The starting design is a 119-residue nanobody that sits against a largely helical patch of its target, the universal stress protein in the QAH/OAS sulfhydrylase 3' region of Thermus aquaticus. All structures and binding effects here are computed rather than measured, so they may be mistaken.

Target: MFKTILLAYDGSDHAKRAAAVAKAEAQAHGARLLVVHAYEPVPDYLGEPFFEEALKRRLERAEKVRAEAMALTGVPREDALLLQGRPAEAILQAAIGEKADLIVMGTRGLGAVGSLFLGSQSQKVVAEAPCPVLLVR

Starting nanobody: EVQLVESGGGLVKPGGSLRLSCAASGFTFSSATMFWFRQAPGKEREFVSAIRPNGDTYYADSVKGRFTISRDNAKNSLYLQMNSLRAEDTAVYYCVTEDDGPFPSDFYWGQGTLVTVSS

This is the structural model for those sequences.
Amino acid sequence: MFKTILLAYDGSDHAKRAAAVAKAEAQAHGARLLVVHAYEPVPDYLGEPFFEEALKRRLERAEKVRAEAMALTGVPREDALLLQGRPAEAILQAAIGEKADLIVMGTRGLGAVGSLFLGSQSQKVVAEAPCPVLLVR
Amino acid sequence: EVQLVESGGGLVKPGGSLRLSCAASGFTFSSATMFWFRQAPGKEREFVSAIRPNGDTYYADSVKGRFTISRDNAKNSLYLQMNSLRAEDTAVYYCVTEDDGPFPSDFYWGQGTLVTVSS
Repeated sequence: MFKTILLAYDGSDHAKRAAAVAKAEAQAHGARLLVVHAYEPVPDYLGEPFFEEALKRRLERAEKVRAEAMALTGVPREDALLLQGRPAEAILQAAIGEKADLIVMGTRGLGAVGSLFLGSQSQKVVAEAPCPVLLVR
Repeated sequence: EVQLVESGGGLVKPGGSLRLSCAASGFTFSSATMFWFRQAPGKEREFVSAIRPNGDTYYADSVKGRFTISRDNAKNSLYLQMNSLRAEDTAVYYCVTEDDGPFPSDFYWGQGTLVTVSS
């Protein structure tokens, strides 16, 4: 029986379907649903003022993605985490820290190569997760 | 699809000049901040210059006074006038822009044009 379900969400079509599944699974099990959105750091080769401007844009986008996930899942803001880092690493660290019993995620993300069955971040999460991973197409 | 195509690179002697061009398509050029970056062999990418939609310009300290960035919004073109070239200016030069969509998160890079400054 799942007690803590973690949804990895990046706003992609696969992630939107994953959100619906994660919500249903959380309701069916009476589980806590957490949402994680990871956003990558700004490249360090940018000079000012462009570093700060790019960071602001990434944070604004990340807030919109979090708001979308909250709307789709109904989780309160405190259960919708924004994490800076590479997505797979951030998802795995959150799953460990929050003691997730299940990770739910899409098979592909926003930047997925169309010919791959499974996106590179999803592959890393599956390989290294501390719990079962439910992949949604 | 965003496309950035650089041209104008070549071999030039120290003290010489080159003018780089970048043809842009697939986005609203007139509303985008445009960048030049460069990468010398075995070195990390380096900021060279930027120009905002309003015409404000920015330069790395290493190129100030020698390089001039400009844009022509009617031609969707970005330029870099490089004067007083030095051996350390040898690099592949890249035209770069940030995604101008409602969810900006990526930078788009051209394929680059090689500038070699050598005797």

Numbering runs sequentially along each chain and follows no antibody scheme. The binder surrounds the target's F50 with T33 and F35 from CDR1, F47 from the framework, and A50 and Y58 from CDR2. Nearby, framework residues F37, R45 and W109 gather around target Y45, while F37 and the CDR3 residue F107 cover target L46.

The rest of the site is charged. Binder R52 forms a salt bridge with target E53, and CDR3 faces a cluster of target arginines: its E98 pairs with R57, its S105 makes a backbone hydrogen bond with R58, and its F103 rests on R61.

Each mutant is compared with the parent sequence, meaning the best design so far.

## Mutant 1

Is the Y58W, E98Y, F103W variant worth pursuing for binding?

Prediction: No, it binds worse.

Tryptophans enlarge the rings lying against target P49, F50 and R61, and E98Y removes the charge that pairs with target R57. The mutant has no reliable docked position. Extra bulk or the missing salt bridge could be responsible, and the starting design remains the parent sequence.

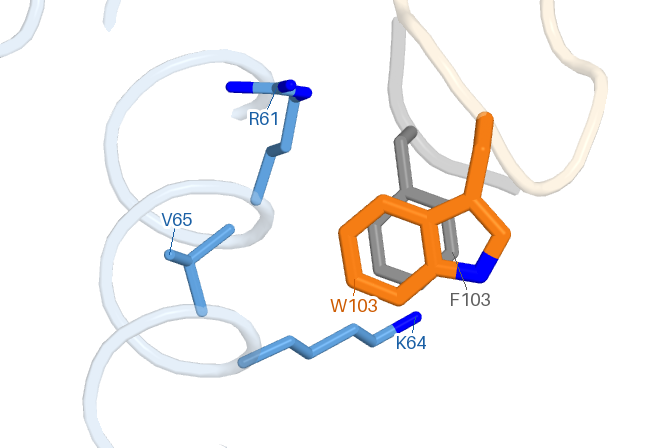
F103W beside target R61, K64 and V65, with the old side chain in gray, the new one in orange and target residues in blue. These views use one predicted model apiece and draw its polar contacts as dashes; the text follows the consensus of the predictions, so the two can differ.

## Mutant 2

Does binding survive A50M, P104T and F107W intact?

Prediction: No, it weakens.

In the parent, binder A50 fits against target F50, F107 covers target L46, and P104 grazes target R58 and R61. Larger side chains may crowd the hydrophobic contacts, and losing proline may loosen CDR3, but the new arrangement is too uncertain to tell.

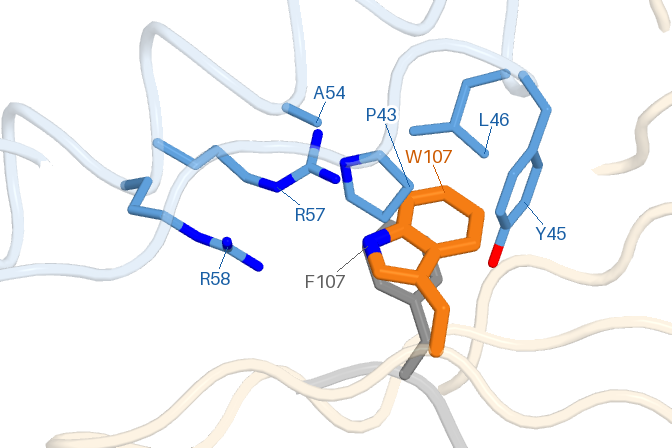
F107W among target P43, Y45, L46 and R58.

## Mutant 3

What is the impact of T33M, A50F and Y58L on binding?

Prediction: Negative, most likely.

All three original residues touch target F50. Two grow considerably while the third loses its aromatic ring, and no dependable pose emerges. The replacements are all hydrophobic, which suggests that shape matters here as well as greasiness.

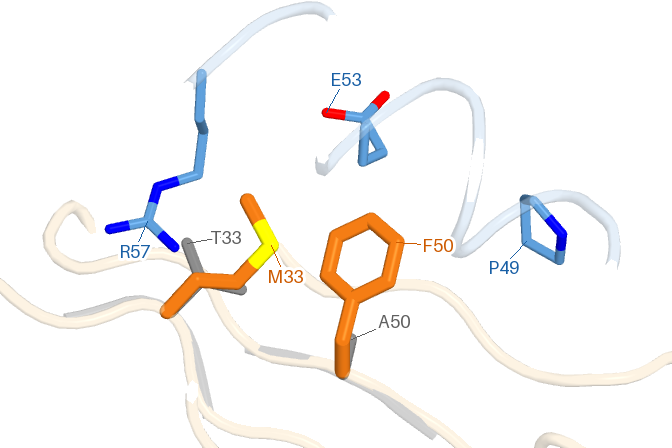
T33M and A50F near target P49, E53 and R57, with the old binder laid onto the new pose.

## Mutant 4

Do Y58H, P102L and F103P give the target a stronger partner than the parent sequence?

Prediction: No, a roughly equivalent one.

H58 keeps tyrosine's contacts with target P49 and F50. In CDR3, position 103 moves from target R61 to L110, L102 brushes target R61, and the unchanged D100 gains a salt bridge with target R57. Binder R45, however, loses its hydrogen bond to target Y45. Gains and losses may cancel, and the substitutions are not kept.

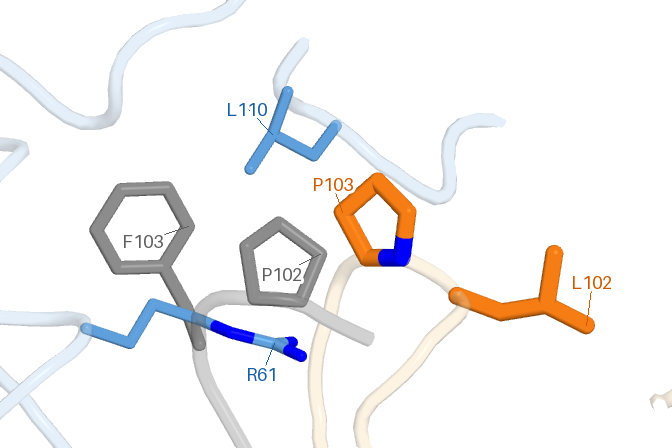
F103P and P102L near target R61 and L110, with the old binder superimposed.

## Mutant 5

Is the combination of S30R, R52F and F103V worth pursuing?

Prediction: No, it binds less well.

S30 has no steady contact to lose, but R52F removes the charge facing target E53, and F103V removes the ring on target R61. The mutant cannot be placed with confidence, so the lost salt bridge is only a plausible cause.

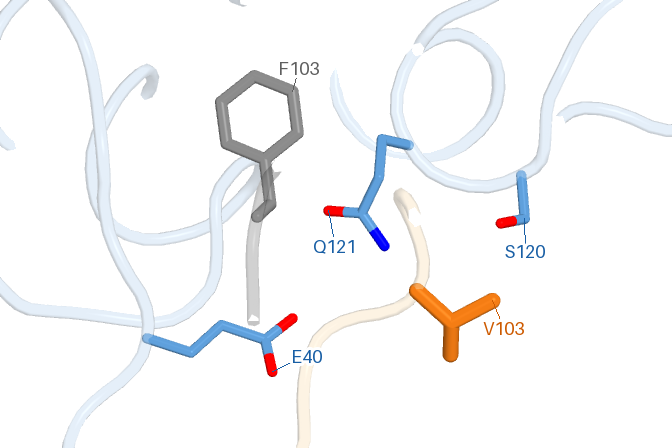
F103V near target E40, S120 and Q121, with the old binder superimposed.

## Mutant 6

Does binding hold up under P102L, F103V and P104G?

Prediction: Yes, it stays about the same.

V103 settles against target D10 and L110 instead of R61, while L102 and G104 make only glancing contacts. Binder D100 picks up a salt bridge with target R57 and a backbone hydrogen bond with R61, perhaps compensating for the lost ring. This stretch of CDR3 seems adaptable, but the parent sequence stays.

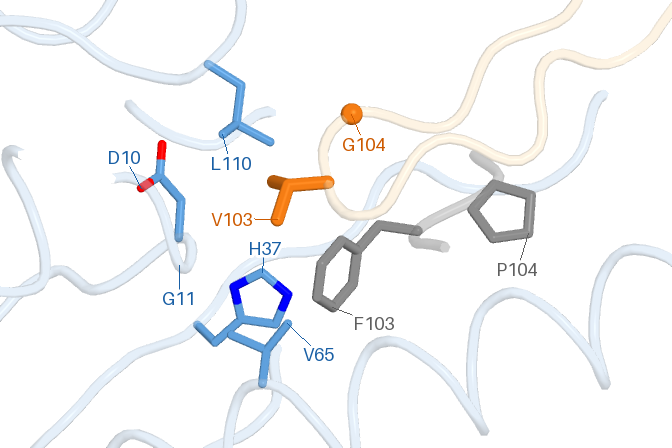
F103V and P104G near target D10, V65 and L110, with the old binder superimposed.

## Mutant 7

How would you describe the effect of Y58W and F107R on binding?

Prediction: Probably negative.

Y58W puts a larger ring where tyrosine meets target P49 and F50. F107R replaces the hydrophobic cover on target L46 with a positive charge, which may be costly to bury and unwelcome near the target's arginines. No trustworthy pose is available to check either idea.

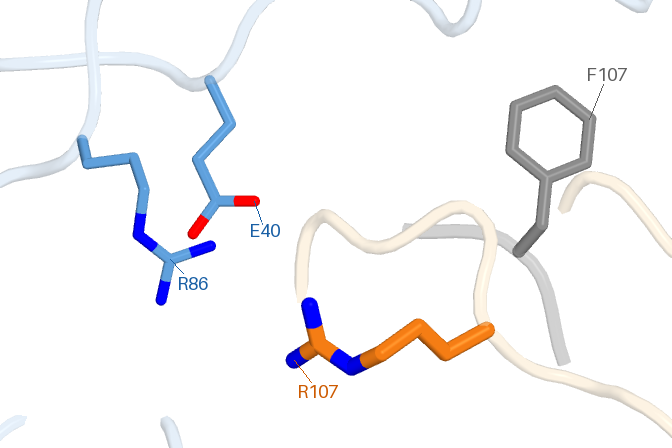
F107R near target E40 and R86, with the old binder superimposed.

## Mutant 8

Do T33E, F35V and F103D make the nanobody a stronger partner?

Prediction: No, a weaker one.

Around target F50, T33E introduces a charge and F35V removes an aromatic wall, both likely poor matches for a nonpolar ring. F103D might seem to suit target R61, but the docking is too uncertain to show such a pair.

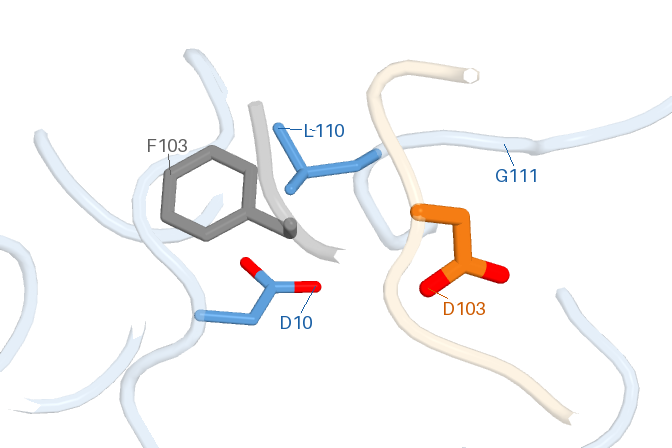
F103D near target D10, L110 and G111, with the old binder superimposed.

## Mutant 9

Is the F35Y, F107I variant worth taking further?

Prediction: No, it binds worse.

These substitutions look mild, yet they leave no convincing pose. F35Y adds a hydroxyl to a ring that touches target F50, and F107I puts a shorter, branched side chain where phenylalanine meets target L46. A buried hydroxyl without a partner or a packing gap could explain the result.

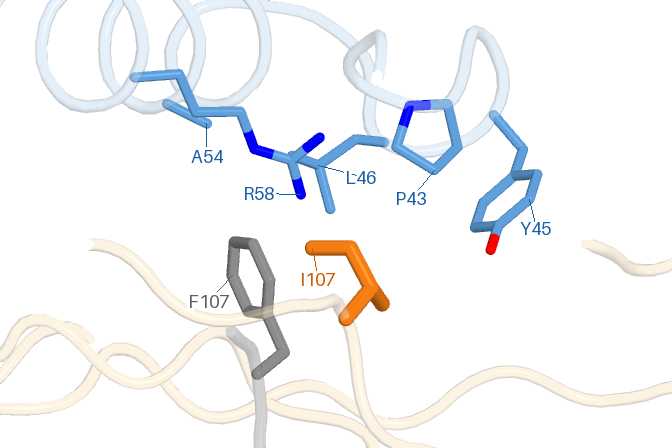
F107I among target P43, Y45, L46 and A54.

## Mutant 10

Does binding come through R52Q, Y58H and F103G intact?

Prediction: No, it weakens.

Glutamine cannot reproduce R52's salt bridge with target E53, and glycine has no side chain to lay on target R61. The new contacts are unresolved. Since H58 holds onto target P49 and F50 in mutant 4, the other two substitutions are the likelier causes.

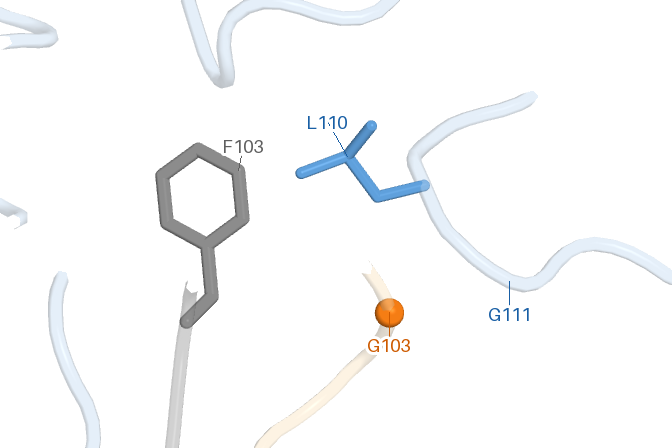
F103G near target L110 and G111, with the old binder superimposed.

## Mutant 11

What impact do D100E, P102E and F103Y have on binding?

Prediction: Positive, most likely.

In the parent, neither D100 nor P102 has a steady contact. Now E100 lies along target R57 and forms a salt bridge with it, and both new glutamates make backbone hydrogen bonds with target R61. Y103 still rests on R61, extends to target H37, A62 and V65, and hydrogen-bonds to H37. Binder P104 also meets target L110, although binder R45 loses its hydrogen bond to target Y45.

Glutamate's reach and charge plausibly suit the arginine cluster, while tyrosine adds a polar tip without giving up the ring. The three are carried forward together as the new parent sequence.

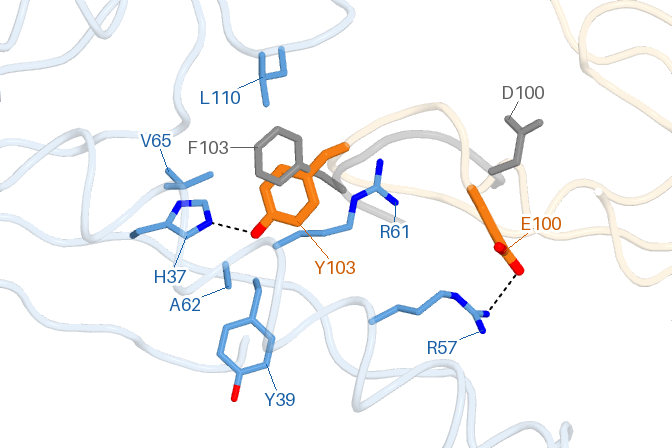
F103Y and D100E near target H37, R57, R61 and V65, with the old binder superimposed.

## Mutant 12

Do S31A, R52Y and P104S give the target a stronger partner than this new parent?

Prediction: Yes, a stronger partner.

Y52 trades arginine's salt bridge with target E53 for a hydrogen bond and lies against both E53 and F50, apparently a good match for a spot where polar and nonpolar surfaces meet. A31 makes no steady contact, and binder T33 slips off target F50.

S104 only skims target L110, and the CDR3 contacts shift. The backbone hydrogen bonds from E100 and E102 disappear, but E100 adds a salt bridge with target R61, and Y103 reaches target G11 and hydrogen-bonds to E68. Either loop could supply the gain, and all three substitutions join the parent sequence.

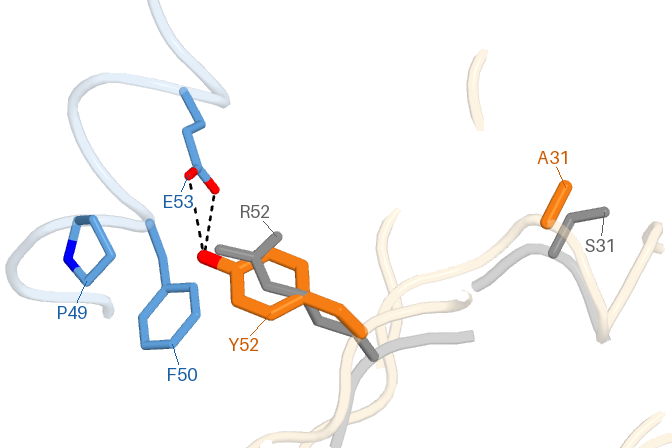
R52Y and S31A, shown with target P49, F50 and E53.

## Mutant 13

Is a variant with E100D, S104Y and F107M worth pursuing?

Prediction: No, it binds far worse.

E100D shortens the acid bridging target R57 and R61, S104Y adds bulk at a light contact, and F107M removes the ring from target P43 and L46. With no reliable pose, the large drop cannot be traced to any one of them.

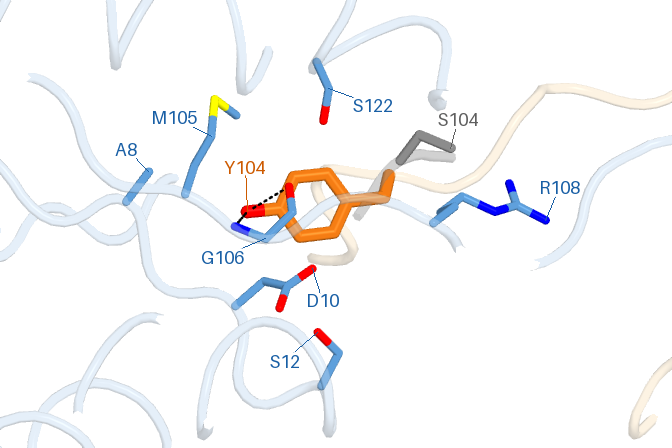
S104Y near target D10, S12 and R108, with the old binder superimposed.

## Mutant 14

Does binding survive Y52R, D99L and E100D intact?

Prediction: No, it weakens.

R52 regains its salt bridge with target E53, and L99 makes no steady contact. D100 still pairs with target R57 and R61 but no longer lies along R57. Some contacts return elsewhere, while others go, including hydrogen bonds from binder S105 to target R61 and from binder W109 to target Y45. Charge pairing alone seems not to replace the packing of Y52 and E100, so both stay.

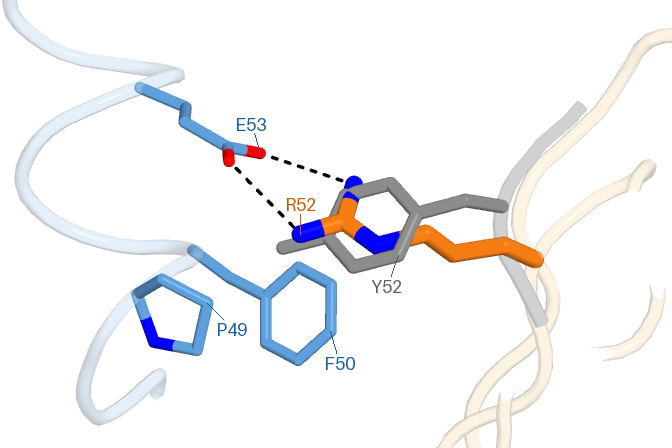
Y52R beside target P49, F50 and E53.

## Mutant 15

How would you describe the impact of D99V and G101E?

Prediction: Probably positive for binding.

Position 99 has no steady target contact before or after, and position 101 only grazes target R61 in both designs, so the contacts do not explain the gain. Relocating a negative charge or stiffening the loop might contribute. Both substitutions enter the parent sequence.

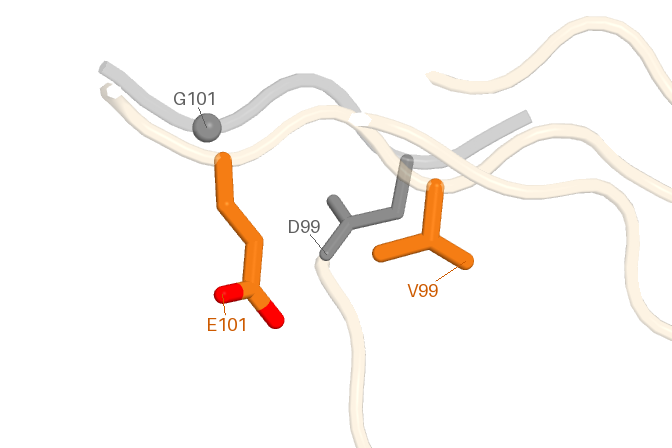
G101E and D99V, with no target residue close enough to draw.

## Mutant 16

Does the target get a stronger partner from Y58H, E100D and E101G?

Prediction: No, a weaker one.

H58 still touches target P49 and F50, and G101 still grazes target R61. D100 again keeps the salt bridges but loses the packing against target R57. Binder F35 also leaves target L46, and binder S105 loses its hydrogen bond to target R58. The shorter acid is a recurring suspect, though the other substitutions may share the blame, and none is kept.

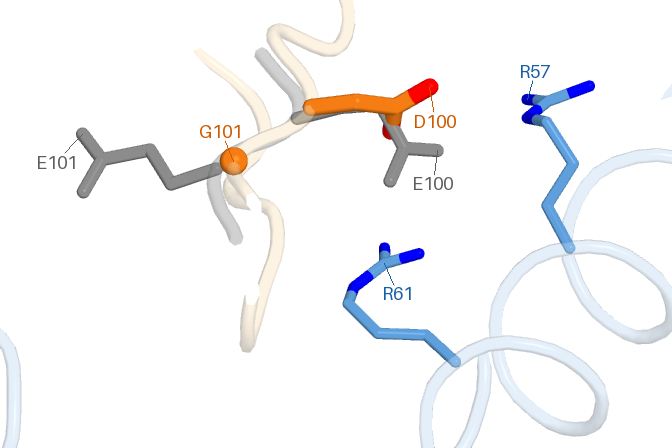
E100D and E101G beside target R57 and R61.

## What this target wants

The best design overall is mutant 15, which carries S31A, R52Y, D99V, D100E, G101E, P102E, F103Y and P104S. It is predicted to bind far better than the start, with moderate confidence in the modelled interface.

Final nanobody: EVQLVESGGGLVKPGGSLRLSCAASGFTFSAATMFWFRQAPGKEREFVSAIYPNGDTYYADSVKGRFTISRDNAKNSLYLQMNSLRAEDTAVYYCVTEVEEEYSSDFYWGQGTLVTVSS

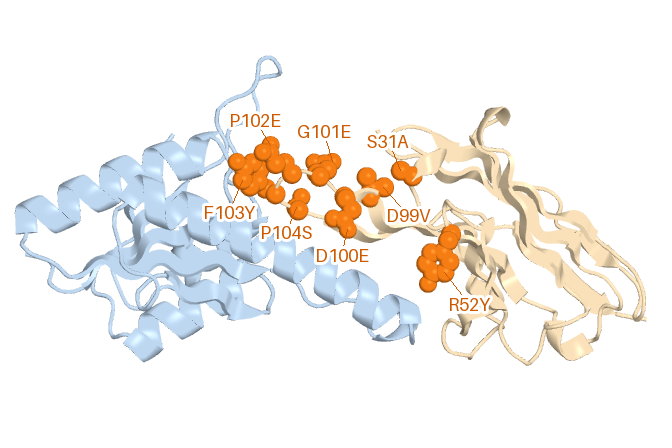
The final complex, with the target in pale blue, the binder in pale orange and side chains that differ from the start as orange spheres.

Because every substitution arrives with others, preferences at single positions are inferences. The predictions favor keeping the hydrophobic core: binder F35, F47, A50 and Y58 around target F50, and binder F37, R45, F107 and W109 over target Y45 and L46. At its edge, they favor tyrosine at binder position 52, which can both touch target F50 and hydrogen-bond to E53.

For target R57, R58 and R61, they favor an acidic CDR3, with E98 and E100 making salt bridges and S105 adding hydrogen bonds. Tyrosine suits position 103, where it ends up against target G11, V65 and E68 and hydrogen-bonds to K16 and E68.

The changes to avoid are those that recur in mutants predicted to be weaker: replacing F35 or F107, enlarging T33, A50 or Y58, and shortening E100 to aspartate. The favored binder keeps its aromatic core and meets the target's arginines with acids long enough to lie against them as well as pair with them.